The target is UPF0122 protein DEA47_01405, from Clostridia.

Target sequence: MLVLEKTDRINILFDIYGCLLTERQRELIMMYYFEDLSLAEIAEELGISRQAVFFGLKRSEELLEKYESSLGLLKKLNNYEEQINRVIDLLKDYRATGEEDKLNSAIVSLEKISNYWQFIN

Starting minibinder: DRRNREVDFIIDLALVLLSNFKKEILELVAKSERTGSSFDPAVSYSQYRMVEAIKEAIEAVLKEN

Structure prediction before any mutation:
Amino acid sequence: MLVLEKTDRINILFDIYGCLLTERQRELIMMYYFEDLSLAEIAEELGISRQAVFFGLKRSEELLEKYESSLGLLKKLNNYEEQINRVIDLLKDYRATGEEDKLNSAIVSLEKISNYWQFIN
Amino acid sequence: DRRNREVDFIIDLALVLLSNFKKEILELVAKSERTGSSFDPAVSYSQYRMVEAIKEAIEAVLKEN
Repeated sequence: MLVLEKTDRINILFDIYGCLLTERQRELIMMYYFEDLSLAEIAEELGISRQAVFFGLKRSEELLEKYESSLGLLKKLNNYEEQINRVIDLLKDYRATGEEDKLNSAIVSLEKISNYWQFIN
Repeated sequence: DRRNREVDFIIDLALVLLSNFKKEILELVAKSERTGSSFDPAVSYSQYRMVEAIKEAIEAVLKEN
């Protein structure tokens, strides 16, 4: 599982769920997290108060987290990537050592992906 | 040798699977507004089939030993 800073987490959640936000919510996230504008700069650009920017950003962030709480797509992506990377590492270890337990472990990791996928669907 | 080439081929399939999964997740979210948020079964089935193919290829390498 990846350890994520808040900014990195919001960037990833926006990549996944940004299409579900309103146009204004996307603008606020883009200006603050991707364009690195200050609250004051965003307020000037949009013609609203700094406080409105702050609360709008907080609501947008909360909505992204609510979608993840409901849908779990980032969690699924992280688990999938972890298991596939483990398979790759195990195959490289087998290539170097010839130890058959590495192949058996890779099969187990692949089975975890298949079982998890069936459970969700 | 032949076994190493087989293992390298399986590694390449796994890397392709990893690369494609991110793209498919983004596409699923773009479509979910209509359908209420489940993974699309067609996309899930393609990913499932590739995982099973990789597993079968690893099992074949095991049987050669």

Every structure and binding effect we discuss is computed, and none has been measured.

## Design 1

A14L+I54V is predicted to stabilize the complex. On the binder's first helix, Ala14 reaches only the target's Ile88, while leucine also meets Ile84 and Val87. On the second helix, Val54 keeps isoleucine's contact with target Leu110. Fuller hydrophobic packing at 14 is a plausible cause, though neither swap is tested alone. This becomes the current lead.

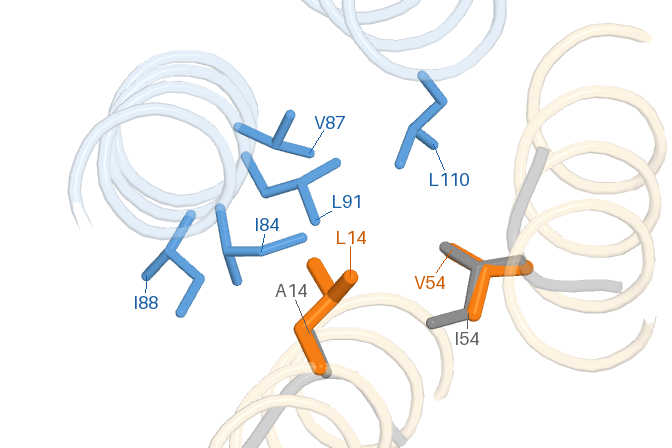
A14L+I54V near Ile84, Val87, Ile88 and Leu110, with old side chains gray, new ones orange and target residues blue. Throughout, dashed lines are the polar contacts of just the one model drawn; only those that persist from model to model count as bonds in the text.

## Design 2

With F21K, the modelled interaction gets weaker. Phe21, on the first helix, lies against the target's Leu77, Tyr80 and Trp117. No reliable pose emerges with lysine, whose charged tip probably suits this nonpolar, aromatic patch poorly. We keep phenylalanine.

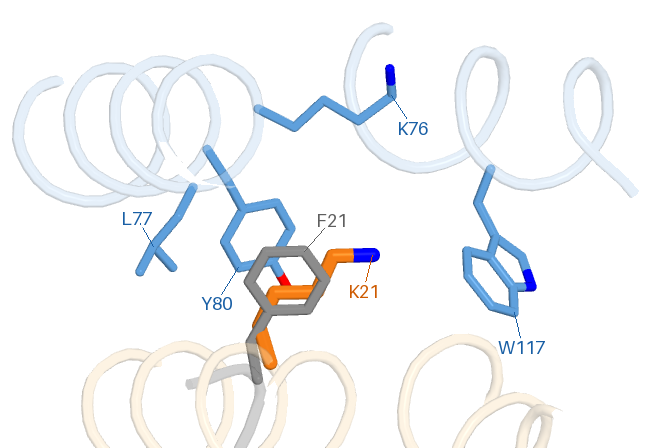
F21K beside the target's Leu77, Tyr80 and Trp117.

## Design 3

R3L+L62E is predicted to destabilize the complex, so we drop it. The binder's placement becomes uncertain, leaving us to reason from the old contacts. Leucine cannot make Arg3's hydrogen bond to target Tyr94, and replacing Leu62 could put a negative charge beside target Glu100 and Leu103. Either might hurt.

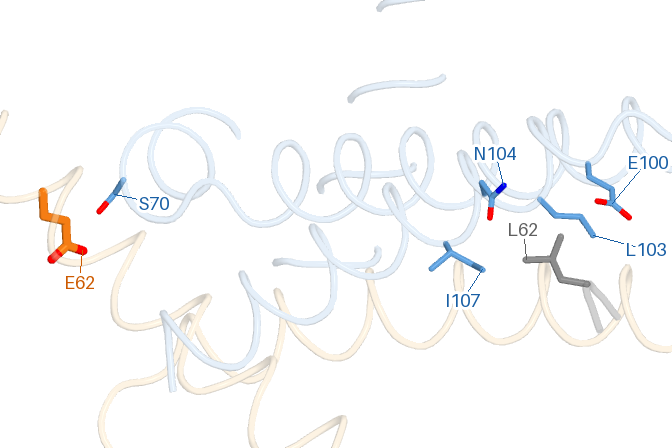
L62E, laid onto the earlier pose, near target Glu100 and Leu103.

## Design 4

For F21M+I58Y, the modelled interaction gets much weaker, with no dependable pose. Methionine gives up the ring at 21. Ile58, on the second helix, nestles among the target's Leu91, Leu103 and Ile107, where tyrosine may be too bulky. We cannot divide the blame, and neither swap is kept.

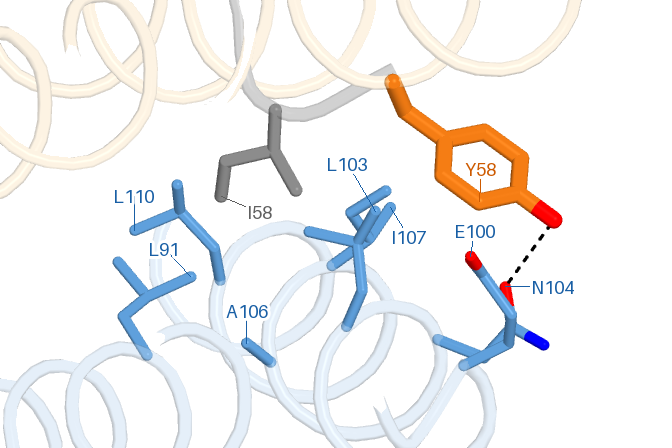
I58Y with target Leu91, Leu103 and Ile107.

## Design 5

K55F is predicted to destabilize the complex severely. Lys55, on the second helix, rests against target Leu110 and Glu111. Lysine offers a flexible carbon chain for the former and a positive charge near the latter, a combination phenylalanine lacks. That is only an inference, since the variant cannot be placed reliably. Lysine stays.

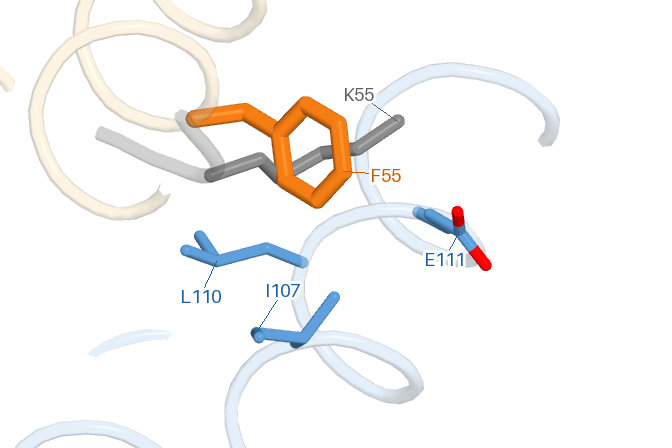
K55F beside target Ile107, Leu110 and Glu111.

## Design 6

L14E+K55L makes the modelled interaction far weaker and is set aside. The pose is unresolved, but glutamate would bring a charge to the target's hydrophobic Ile84, Val87 and Ile88, while leucine removes the charge near target Glu111. Both are plausible costs.

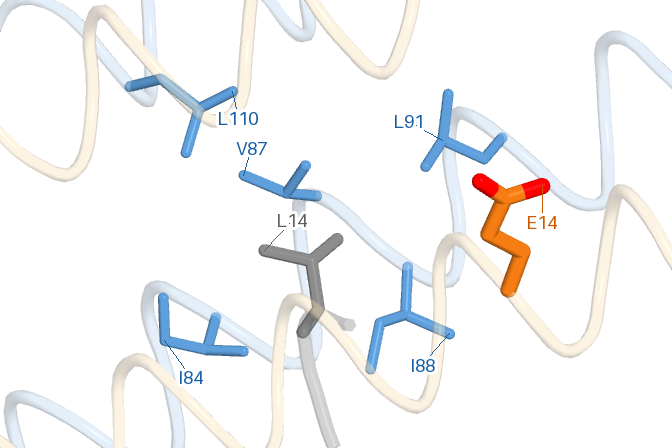
L14E, overlaid on the earlier pose, near target Ile84, Val87 and Ile88.

## Design 7

With R34Y, the modelled interaction gets stronger. Arg34, in the binder's loop, only grazes target Leu20. Tyrosine instead settles against target Leu71 and Leu73, and its ring probably covers those leucines well. Elsewhere, binder Lys22 gains a salt bridge to target Asp15. This is now the current lead.

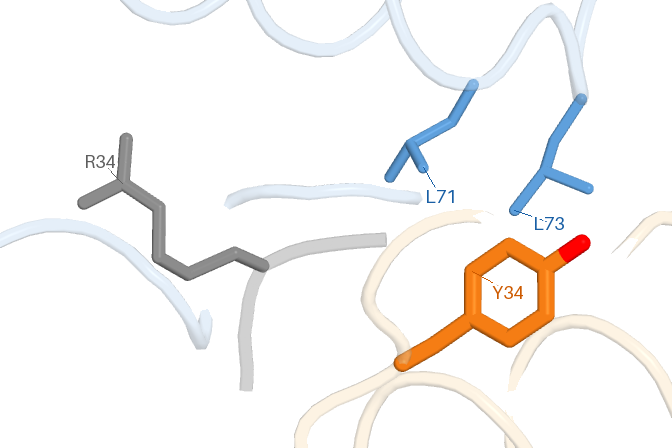
R34Y near target Leu71 and Leu73, with the old binder laid onto the new pose.

## Design 8

A large destabilization is predicted for F21S+V51S, and no trustworthy pose results. Binder Phe21 covers the target's Leu77, Tyr80 and Trp117, while Val51 meets its Leu110, Ile113 and Ser114. Small, polar serines would likely leave both patches poorly filled. We discard the pair.

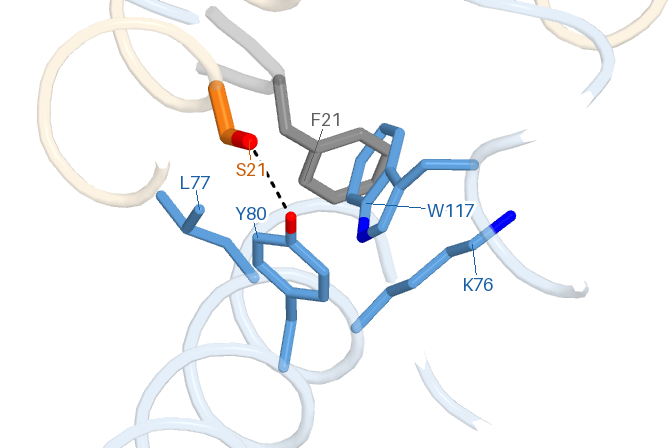
F21S near target Leu77, Tyr80 and Trp117.

## Design 9

D8S+F39L leaves the modelled interaction about the same. On the first helix, Asp8's salt bridge to target Arg95 becomes a serine hydrogen bond. In the loop, Phe39 contacts target Lys76 and Trp117, whereas leucine just brushes Leu73. New packing, by binder Val7 on target Arg95 and binder Ile25 on target Leu77, may compensate. The current lead stands.

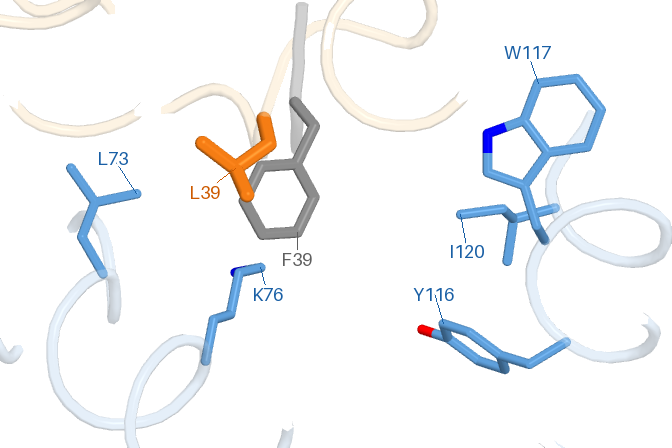
F39L among target Leu73, Lys76 and Trp117.

## Design 10

I58N is predicted to destabilize the complex greatly, and we reject it. Isoleucine's contacts with target Leu91, Leu103 and Ile107 disappear and the pose shifts. Asparagine hydrogen-bonds to target Tyr67 instead, while binder Tyr34 loses its leucine partners. This lone swap suggests that a hydrophobic side chain at 58 helps hold the whole binder in place.

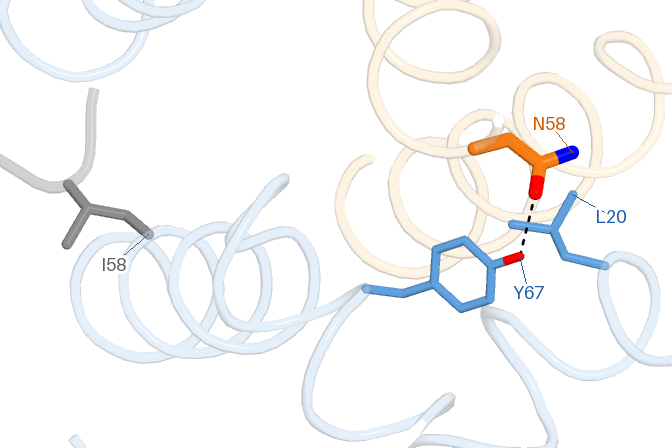
I58N near target Leu20 and Tyr67, with the old binder superimposed on the new pose.

## Design 11

The modelled interaction gets much weaker with L14S+Y45F, so neither is retained. Binder Tyr45 has only a glancing contact with target Asn121, whereas Leu14 engages target Ile84, Val87 and Ile88. Shrinking that leucine to a polar serine is the likelier problem, but the swaps come together and the pose is uncertain.

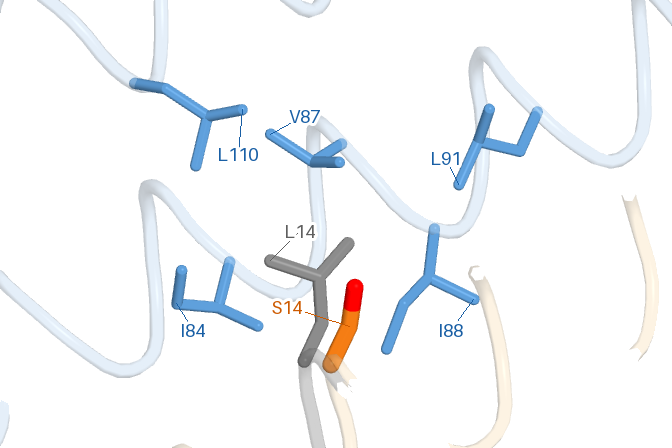
L14S beside target Ile84, Val87 and Ile88.

## Design 12

D8Y+L15K is predicted to destabilize the complex. Tyr8 touches and hydrogen-bonds to target Arg95, but cannot reproduce aspartate's salt bridge. Lys15 hardly reaches target Ile88, which Leu15 covers. Serine at 8 was tolerated in an earlier pair, so lost hydrophobic contact at 15 may matter more, although tyrosine's bulk could contribute. We keep neither.

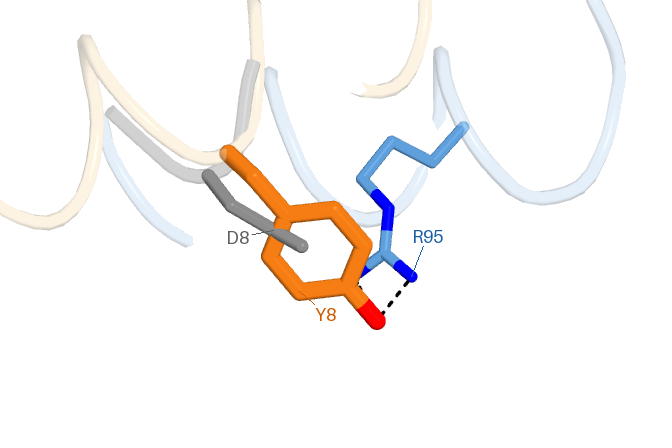
D8Y next to target Arg95.

## Design 13

With I58H+L62T, the modelled interaction weakens sharply and no pose is convincing. Both swaps make the end of the second helix more polar, where Ile58 and Leu62 share the target's Leu103. Disrupting that packing would fit the earlier result with asparagine at 58. The current lead is unchanged.

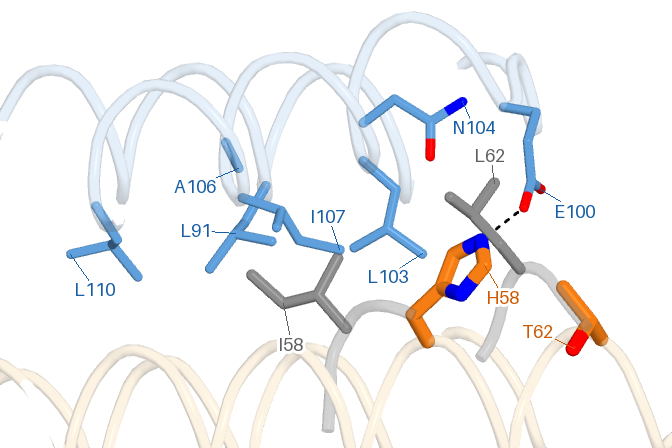
I58H+L62T near target Leu91, Glu100, Leu103 and Ile107.

## Design 14

R5K has essentially no predicted effect on the complex's stability. At this position on the first helix, neither side chain makes lasting contact with the target, and the positive charge is conserved. We stay with arginine.

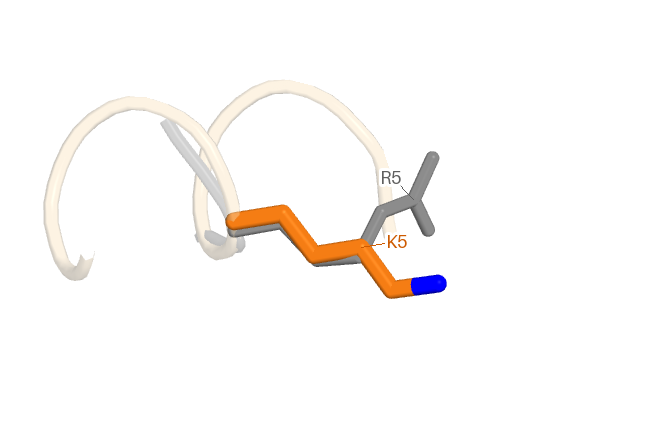
R5K, with no target residue close enough to draw.

## Design 15

E24V+M50W is predicted to stabilize the complex and becomes the current lead. Neither position, one on each helix, touches the target consistently before or after. Elsewhere, binder Val7 and Asp8 gain packing against target Arg95, and binder Lys22 switches its salt bridge from target Asp15 to Glu81. The contacts do not clearly explain the gain.

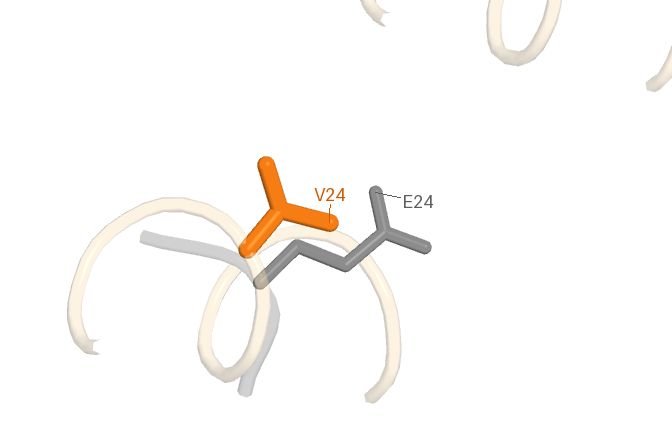
E24V, with no target residue near enough to show.

## Design 16

With L26I, the modelled interaction gets stronger, and we keep the swap. On the first helix, Leu26 touches target Ile16, while isoleucine leans on Asp15. Binder Lys22's salt bridge moves back from target Glu81 to Asp15. Isoleucine's different branching may improve the local fit, but the contacts do not establish that.

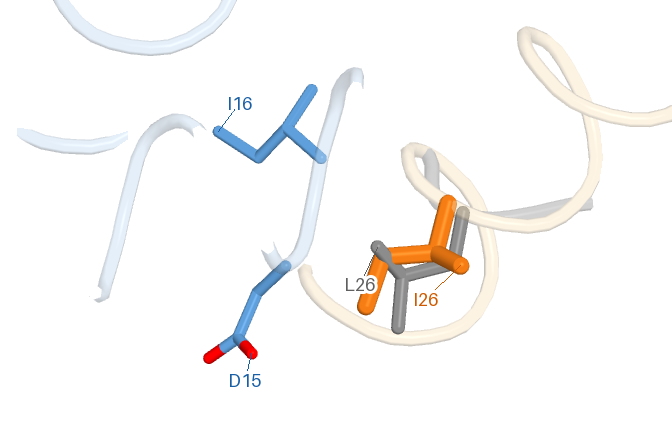
L26I beside target Asp15 and Ile16.

## What the target wants

This last design is the best overall. It carries A14L+E24V+L26I+R34Y+M50W+I54V, and its modelled interaction is far stronger than the starting binder's.

Final sequence: DRRNREVDFIIDLLLVLLSNFKKVIIELVAKSEYTGSSFDPAVSYSQYRWVEAVKEAIEAVLKEN

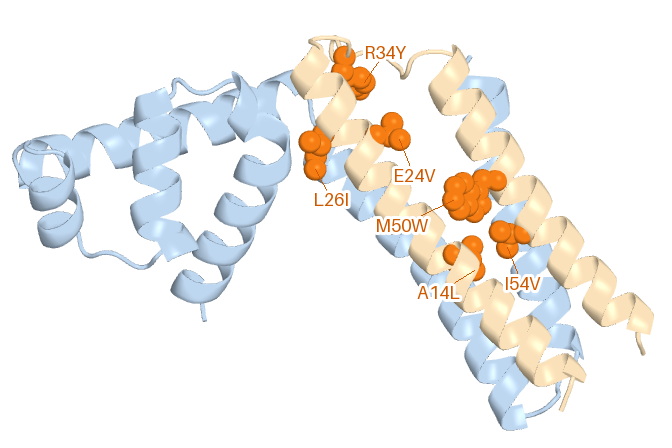
The final complex, with the target pale blue, the binder pale orange and changed side chains as orange spheres.

The predictions favor hydrophobic side chains along both binder helices. Single swaps support Phe21 against the target's Leu77, Tyr80 and Trp117, and Ile58 against its Leu91, Leu103 and Ile107. Leu14 appears to suit target Ile84, Val87 and Ile88, though that evidence comes from paired swaps, as does the case for Leu15, Val51 and Leu62.

They also favor a loop tyrosine at 34 for target Leu71 and Leu73, isoleucine at 26 beside target Asp15, and lysine at 55, where target Leu110 adjoins Glu111. Binder Arg3 and Asp8 supply salt bridges to target Glu100 and Arg95, though the one from Asp8 seems replaceable. Val24 and Trp50 are favored as a pair, for unclear reasons.

On these predictions, avoid charged or polar residues at the hydrophobic anchors, especially 14, 21 and 58, and avoid trading Lys55 for a purely nonpolar side chain.